A tryptophan on a target loop stood out at this site, with several side chains of the starting design gathered around it. The target was asparagine synthetase B from Flavobacteriia, and the design was a 63-residue minibinder.

Target sequence: MKKSLLLVAIMLLGSLSTITAQKFAGLQKSPTDITYAKADRNAAPAIKVVYSRPQKKGRKVFGELVKFDKVWRTGADEATEIKFFKDVKMGDKTVKAGTYSLFTIPGEKEWTIILSSTLDVWGAYTYDESKDVARIKVPAASGDALEVFSIAFKKVDKGYHMVMGWDTARVEVPFYL

Starting binder sequence: SEMRKEFARLLAKGNLTEEEAVAFIKKWSEKEGWYGPEFRRILKKIIKILGWSPVSDNFDDDD

A model of the two together, with the target as the first chain:
């Protein structure tokens, strides 16, 4: 009887040892970040971007890793997501408040900026231009090499410019409120 | 699985085209989502076959 209780206890402990603990992923290699357009640190945001940030890692980015003249997810993993808390003008185009995917077409001299109603996709492999709600073209500019793809906002007189950079490439997208 | 059999049939034709790949990806991402392990394994193969840019570092173990 005592030996039988010990065997049962050992099997129960062994059973507990075989219960699969929850596995948690490590940090993402291309971390997901949020950046805001805000009037000041205490203001409600006007624009929110959620994006995953790839690293250069010694590779040539635009023209190689990211092809020119092809639609790009504007980041890593999931297509970049941009939310407007109010209606905005992107260039001359009016964009209704809401959430959109941000696709881009990088070019040597200019980039096309695309807001799409398609949400929750990985990459740009199934990009569907019939879902575009707005497009503009912006000049390609240059800056010091950035290891990590970065999106930030600078406040301007009637809104914000979204500045995107990776490697030496820079683009600036005007949003007016 | 139906997805795996369909992909095998596409490969058996030879010379997988971009149009065939996009159609496959659209169909199966809509039916099963983007994150199933079988779909992601097949997507990785498609990316390699077509020489598409592997912009992501975030296929676990796969960038």
């Amino acid at each position: 009887m005592k030996k039988s209780l010990l065997l049962v206890a050992i099997m129960l402990l062994g059973s507990l040892s075989t219960i699969t603990a929850q596995k948690f992923a490590g940090l993402q290699k291309s971390p997901t970040d949020i950046t805001y357009a805000k009037a000041d640190r205490n203001a409600a945001p006007a624009i929110k971007v959620v994006y995953s940030r790839p690293q250069k890692k010694g590779r040539k980015v635009f023209g190689e890793l990211v092809k020119f003249d092809k639609v790009w997810r504007t980041g890593a993993d999931e297509a970049t997501e941009i939310k407007f808390f109010k209606d905005v003008k992107m260039g001359d185009k009016t964009v209704k408040a809401g959430t959109y995917s941000l696709f881009t077409i990088p070019g040597e001299k200019e980039w096309t900026i695309i807001l799409s109603s398609t949400l929750d996709v990985w990459g740009a492999y199934t990009y569907d231009e019939s879902k575009d709600v707005a497009r503009i073209k912006v000049p390609a500019a240059s800056g010091d090499a950035l290891e990590v793809f970065s999106i930030a906002f600078k406040k301007v007189d009637k809104g914000y410019h979204m500045v995107m950079g990776w490697d030496t490439a820079r683009v600036e997208v005007p949003f007016y409120l | 699985s139906e997805m795996r059999k369909e992909f095998a049939r596409l490969l058996a034709k030879g010379n997988l085209t971009e149009e065939e790949a996009v159609a496959f990806i659209k169909k199966w991402s809509e039916k099963e989502g983007w994150y199933g392990p079988e779909f992601r394994r097949i997507l990785k193969k498609i990316i390699k076959i077509l020489g598409w840019s592997p912009v992501s570092d975030n296929f676990d173990d796969d960038d």

That tryptophan, W122, lay against binder W34, L43, S56 and F59. All structures and effects on binding were computed, not measured. Each step made two binder mutations in the best design so far.

## Step 1: V22→E and D57→A

Binder V22, in helix 2, grazed target Y125 and T126. Loop residue D57 lay against target K29, hydrogen-bonded to S30 and formed a salt bridge with R59. Computed binding went down, and the pair was dropped. The variant could not be placed reliably, but losing the aspartate's polar contacts was a plausible cause.

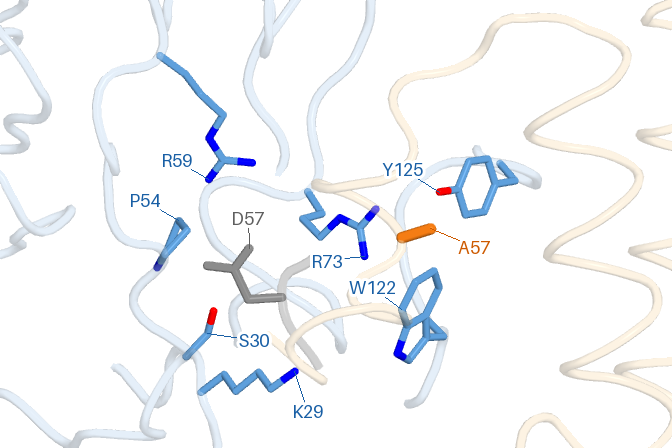
D57→A laid onto the earlier pose near target K29, S30 and R59, with the old side chain gray, the new one orange and target residues blue. Here and below, any dashes link polar atoms that lie close in one sampled model; the text counts only contacts that most of the models share.

## Step 2: L43→K and I47→V

In binder helix 3, L43 rested on target W122 and I47 on target Y125. The mutations were predicted to impair binding and were not kept. No dependable pose emerged. A charge at one position and a shorter side chain at the other may have covered the two rings less well.

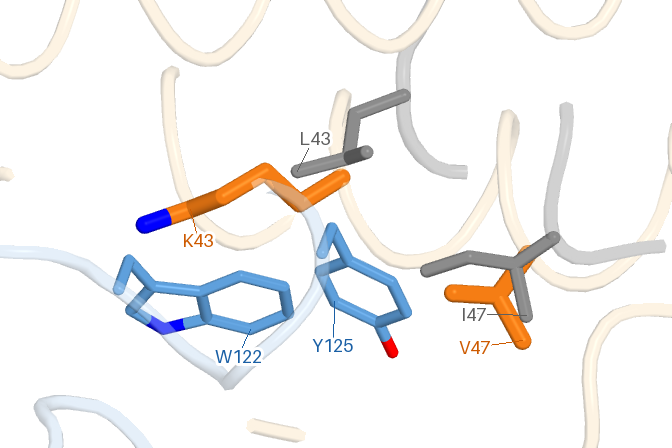
L43→K and I47→V with target W122 and Y125.

## Step 3: W34→F and W52→R

Both binder tryptophans sat in loops, W34 against target V121, W122 and T126, and W52 against target Y125. Predicted binding was reduced, so the starting design stayed. The new arrangement was uncertain, though the loss of aromatic surface offered a likely explanation.

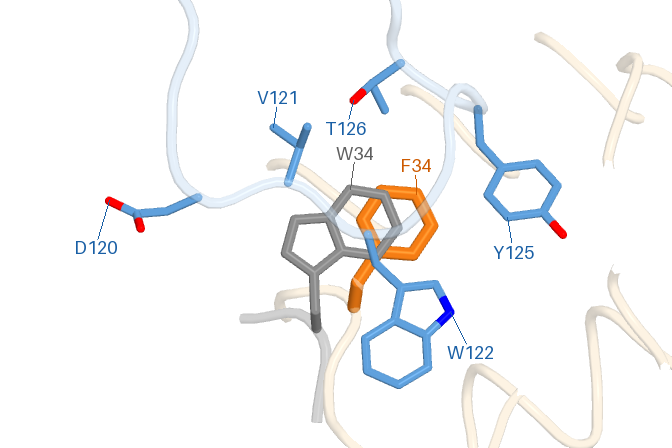
W34→F with target V121, W122 and T126.

## Step 4: R40→V and S56→K

Binder R40, in helix 3, brushed target W122, while loop residue S56 touched that ring and hydrogen-bonded to target D77. This pair was expected to reduce affinity and was set aside. Its contacts could not be assigned. Lysine may have fitted poorly near target R59 and R73, or valine may have been too short to reach the tryptophan.

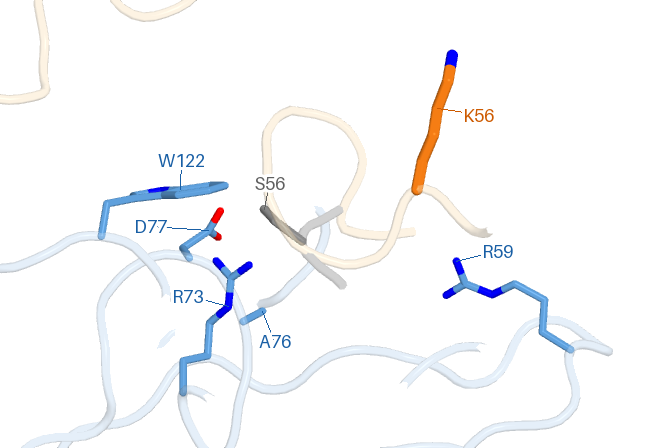
S56→K laid onto the earlier pose, with target R59, R73, D77 and W122.

## Step 5: W52→M and S56→Y

Binder W52 leaned on target Y125, and S56 met target D77 and W122. Predicted binding was essentially unchanged, and the starting design remained the best so far. M52 and Y56 kept the ring contacts, but the serine's hydrogen bond was gone. New backbone hydrogen bonds, from binder V55 to target R73 and binder D57 to target D77, may have compensated, along with binder K26 meeting target T126.

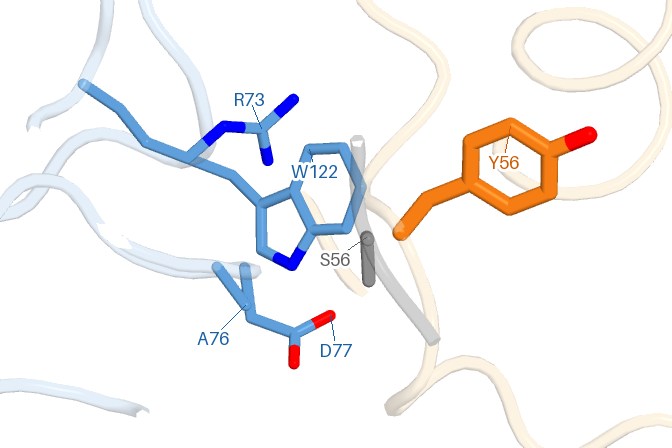
S56→Y with target R73, A76, D77 and W122.

## Step 6: E18→Q and S56→M

Binder E18, in helix 2, had no lasting target contact, and S56 still touched target D77 and W122. Computed binding went up, making this the best design so far.

In a shifted pose, M56 nestled against target P54, L65, R73 and W166, and its backbone hydrogen-bonded to R73 and to the backbone of D77. Binder D57 gained a salt bridge with target R73 and contact with Y125, while binder L43 left target W122 and binder S53 lost its hydrogen bond to the target L65 backbone. Flexible, nonpolar methionine probably filled a pocket that serine could not, although its effect was not separated from that of E18→Q.

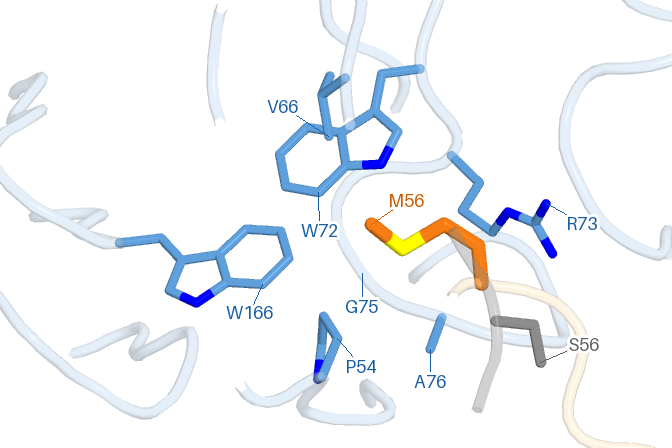
S56→M with target P54, W72, R73 and W166.

## Step 7: R40→Q and M56→S

Binder R40 only skimmed target W122, whereas M56 occupied the pocket beside target W166. The changes were predicted to impair binding, and neither was retained. There was no trustworthy pose to inspect, but returning to serine presumably left the pocket unfilled.

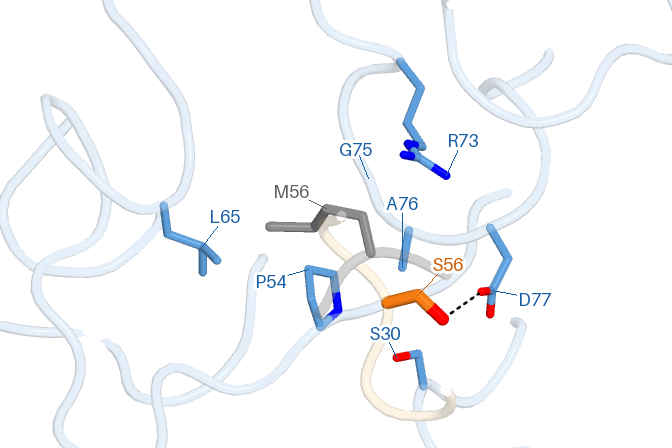
M56→S with target P54, L65, R73 and D77.

## Step 8: D57→E and D60→Q

Binder D57 now paired with target R73, hydrogen-bonded to W122 and Y125, and lay against the latter. Further along the binder loop, D60 grazed target Q28. Predicted binding was reduced, and both aspartates stayed. The variant's placement was unclear. Glutamate preserved the charge at 57, so its extra length, or the charge lost at 60, may have been responsible.

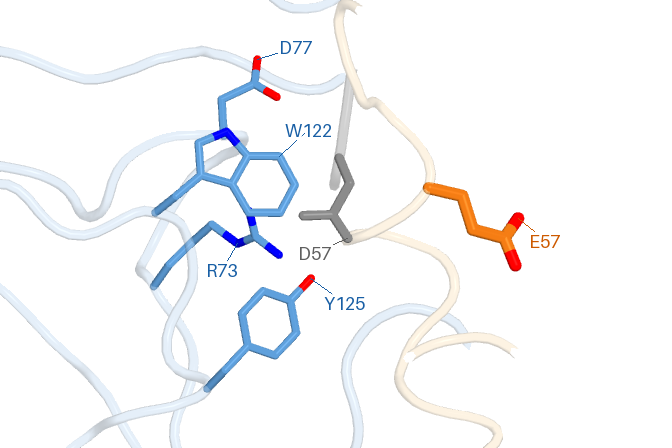
D57→E with target R73, D77, W122 and Y125.

## Step 9: S53→V and M56→Q

Binder loop residue S53 lightly touched target L65, and M56 sat among target P54, L65, R73 and W166. Computed binding went down sharply, and the pair was discarded. No convincing pose was found. Glutamine is close to methionine in length, but its polar amide probably suited the largely nonpolar pocket poorly.

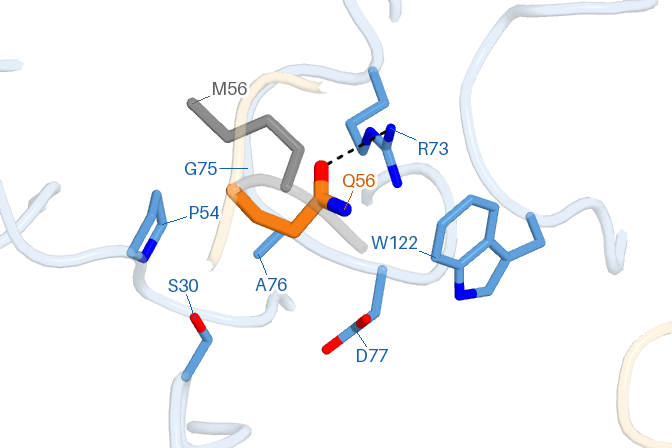
M56→Q with target P54, R73, G75 and D77.

## Step 10: P54→D and V55→P

The binder's own P54 made no steady contact, while its loop neighbour V55 rested on target R59 and L65. Predicted binding was greatly improved, and this became the best design so far. The pose moved again: D54 formed a salt bridge with target R73, P55 lay on target L65, and binder K26 paired with target D128. The added carboxylate likely complemented the arginine, and proline may have stiffened the loop just ahead of binder M56.

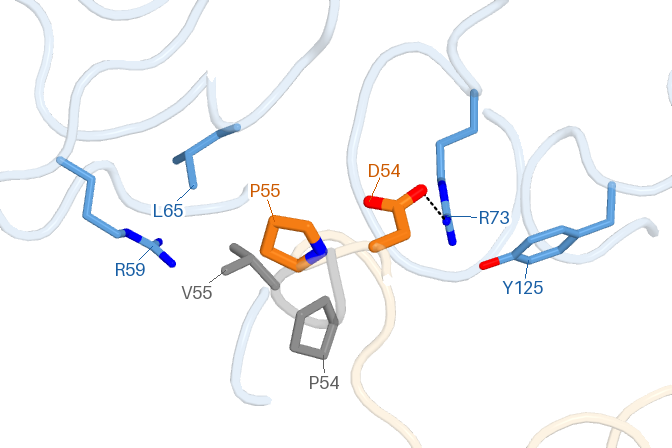
Binder P54→D and V55→P with target R59, L65, R73 and Y125.

## Step 11: K45→I and M56→S

Binder K45, in helix 3, had no regular partner. M56 contacted target P54, L65, V66, R73 and W166, with backbone hydrogen bonds to R73 and D77. The mutations were expected to reduce affinity substantially and were not adopted.

I45 also found no partner, and in an altered pose S56 only touched target A76 and hydrogen-bonded to the G75 backbone. Binder K26, D57 and N58 lost contacts with target D128, W122 and K29, respectively. This suggested that methionine both filled the pocket and helped position the binder.

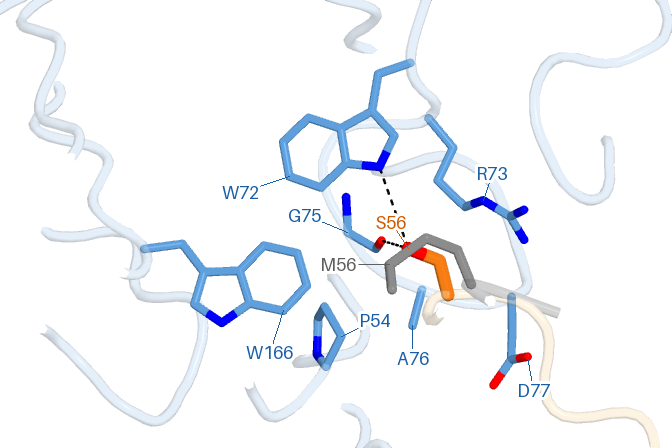
M56→S with target P54, G75, A76 and W166.

## Step 12: E32→Y and G36→N

Neither binder E32, in helix 2, nor G36, in the following loop, touched the target consistently. Together the mutations were predicted to improve binding, and both were carried forward. The new residues made no steady contacts either, so contacts did not explain the gain.

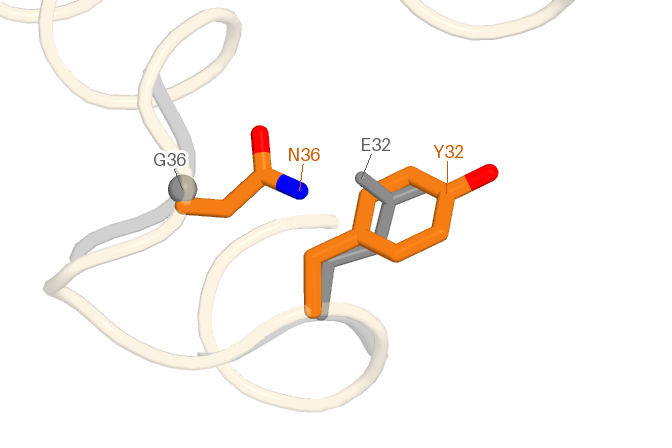
E32→Y and G36→N, with no target residue close enough to be drawn.

## Step 13: K26→R and D62→K

By now binder K26, in helix 2, merely brushed target T126, and D62 in the binder's tail had no stable contact. Computed binding held about level, so the pair was not taken up. R26 lay against target T126 and hydrogen-bonded to its backbone, and K62 grazed target Q28. Binder D61 also reached Q28 and gained a salt bridge and hydrogen bond with target K29. These extra contacts may have been too peripheral to matter.

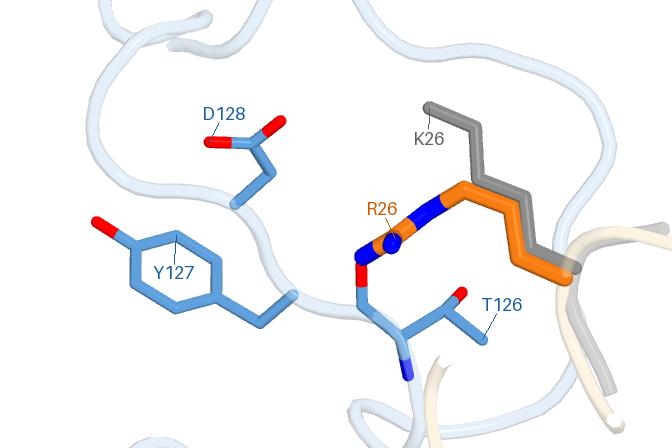
K26→R with target T126, Y127 and D128.

## Step 14: Y35→Q and I47→W

Binder loop residue Y35 hydrogen-bonded to target E78 and pressed against both E78 and W122, while binder I47 met target Y125. Predicted binding was reduced, leaving the step 12 design in place.

Q35 kept the hydrogen bond but not the packing, and W47 still met Y125. Binder W34 lost a hydrogen bond to the target D120 backbone, and binder M56 traded packing against target R73 for V66, W72 and A76. The missing tyrosine ring, the added bulk at 47, or both could have unsettled the interface.

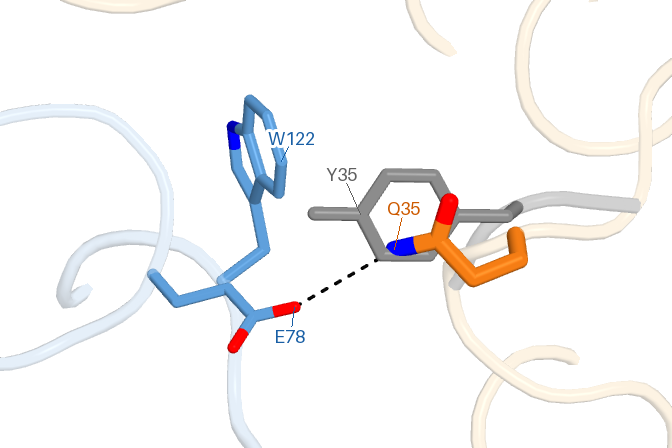
Y35→Q with target E78 and W122.

## Step 15: M56→I and N58→S

Binder M56 lay against target P54, R73 and W166. In the same loop, N58 touched target K29 and D77 and hydrogen-bonded to S30 and D77. Computed binding fell steeply, and the pair was rejected.

I56 reached target P54, L65 and W166 but lacked methionine's backbone hydrogen bonds. S58 held target D77 but not K29 or S30, and binder D57 came close to the like charge of D77. Branched isoleucine may have distorted the loop, and serine was probably too short to replace asparagine.

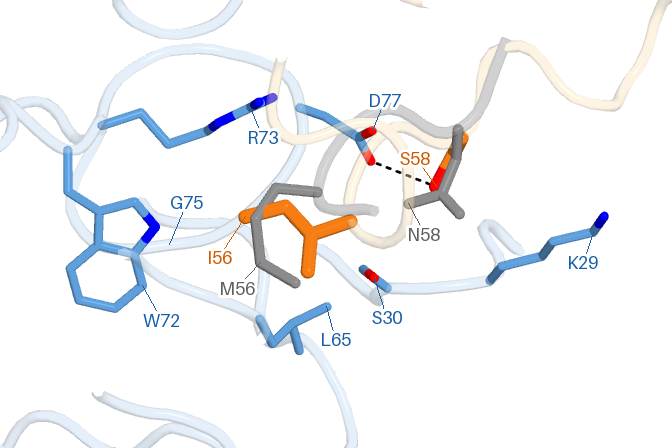
M56→I and N58→S with target K29, S30, L65, R73 and D77.

## Step 16: V22→I and N58→D

Binder V22 skimmed target Y125 and T126, and N58 bridged target S30 and D77. The pair was expected to reduce affinity and was left behind. I22 made the same faint contacts as valine. D58 still touched target K29 and hydrogen-bonded to D77 through its backbone, but lost both side-chain hydrogen bonds. Replacing a hydrogen-bond donor with a negative charge beside that aspartate was the likely cost.

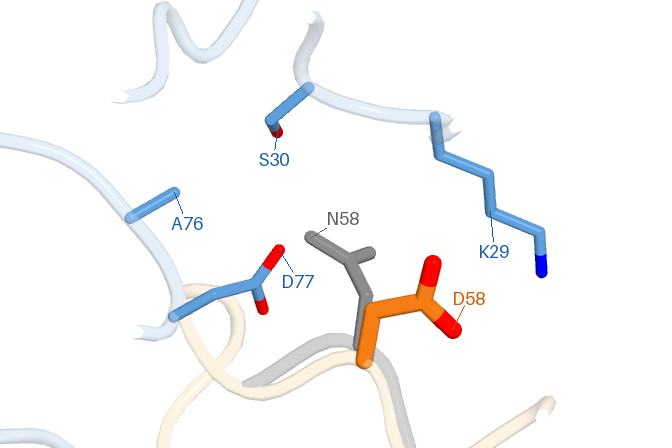
N58→D with target K29, S30, A76 and D77.

## Step 17: R40→Q and S53→P

At this stage binder R40 rested on target W122, and S53 had no persistent contact. The mutations were predicted to impair binding severely, and neither was kept. The pose was too uncertain to read. Proline may have constrained the loop leading to the pocket, or glutamine may have given up the ring contact.

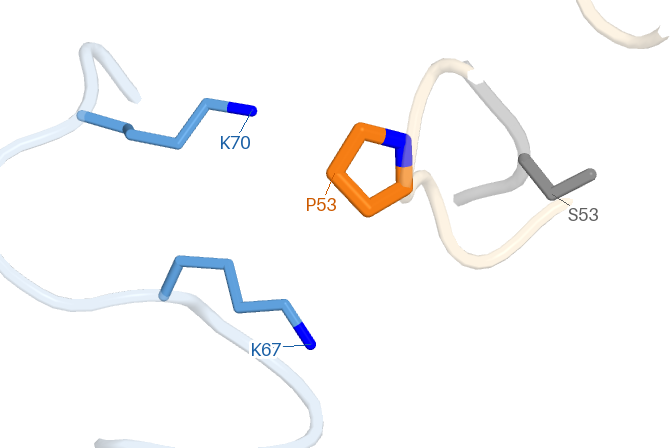
S53→P laid onto the earlier pose, with target K67 and K70.

## Step 18: D54→S and F59→Y

Binder D54 formed a salt bridge with target R73, and loop residue F59 leaned on target W122. Predicted binding was greatly reduced, and the pair was dropped.

In a rearranged pose, S54 only grazed target Y125, while Y59 lay against target P54, L65 and W166 and hydrogen-bonded to W72. Binder P55 lost target L65 and binder M56 lost target R73, though binder K26 gained contact with target T126. Tyrosine seemed to compete for methionine's pocket, perhaps helped by the missing salt bridge.

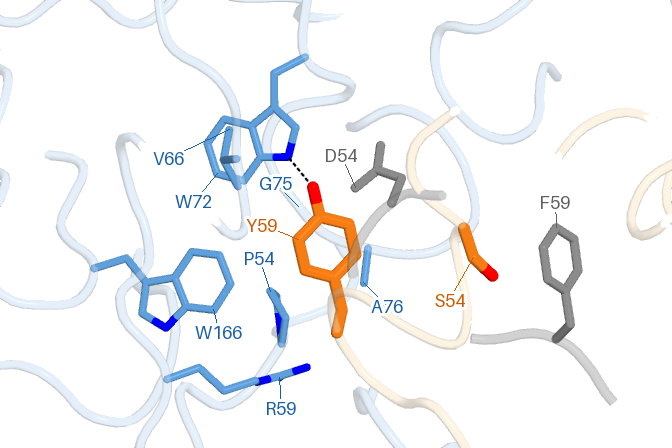
F59→Y and D54→S, with the old binder laid onto the new pose near target P54, W72 and W166.

## What the predictions favored

The best design overall came from step 12 and carried E18→Q, E32→Y, G36→N, P54→D, V55→P and S56→M. Its predicted binding was greatly improved over the start, and its interface was modelled with confidence.

Final binder sequence: SEMRKEFARLLAKGNLTQEEAVAFIKKWSEKYGWYNPEFRRILKKIIKILGWSDPMDNFDDDD

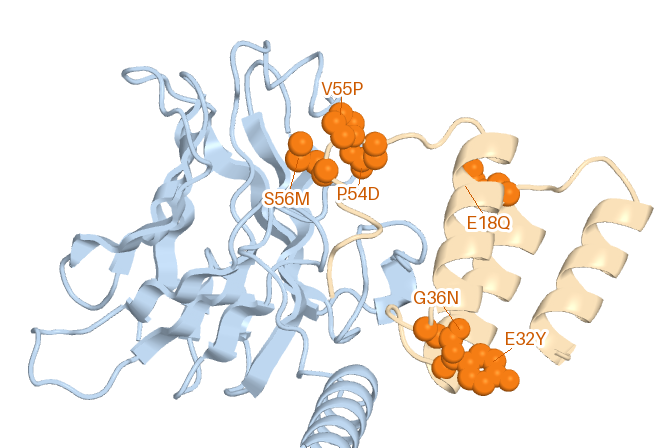
The whole final complex, with the target pale blue, the binder pale orange and side chains that differ from the start as orange spheres.

Because mutations came in pairs, preferences at single positions remained inferences. The predictions favored an interface centred on binder residues 54 to 59. Aspartates at 54 and 57 paired with target R73, proline at 55 met target L65, and methionine at 56 reached target P54 and W166. A neutral amide at 58 linked target S30 and D77, and phenylalanine at 59 lay on target W122. Large side chains completed the site, with binder W34, Y35 and R40 around target W122, binder I47 and W52 on target Y125, and binder I25 on target T126.

In the binder, the predictions argued against serine, glutamine, lysine or isoleucine at 56, a shorter or acidic residue at 58, and replacing the aspartates at 54 and 57. Proline at 53, tyrosine at 59 and thinner cover over the target's aromatic rings also accompanied weaker computed binding.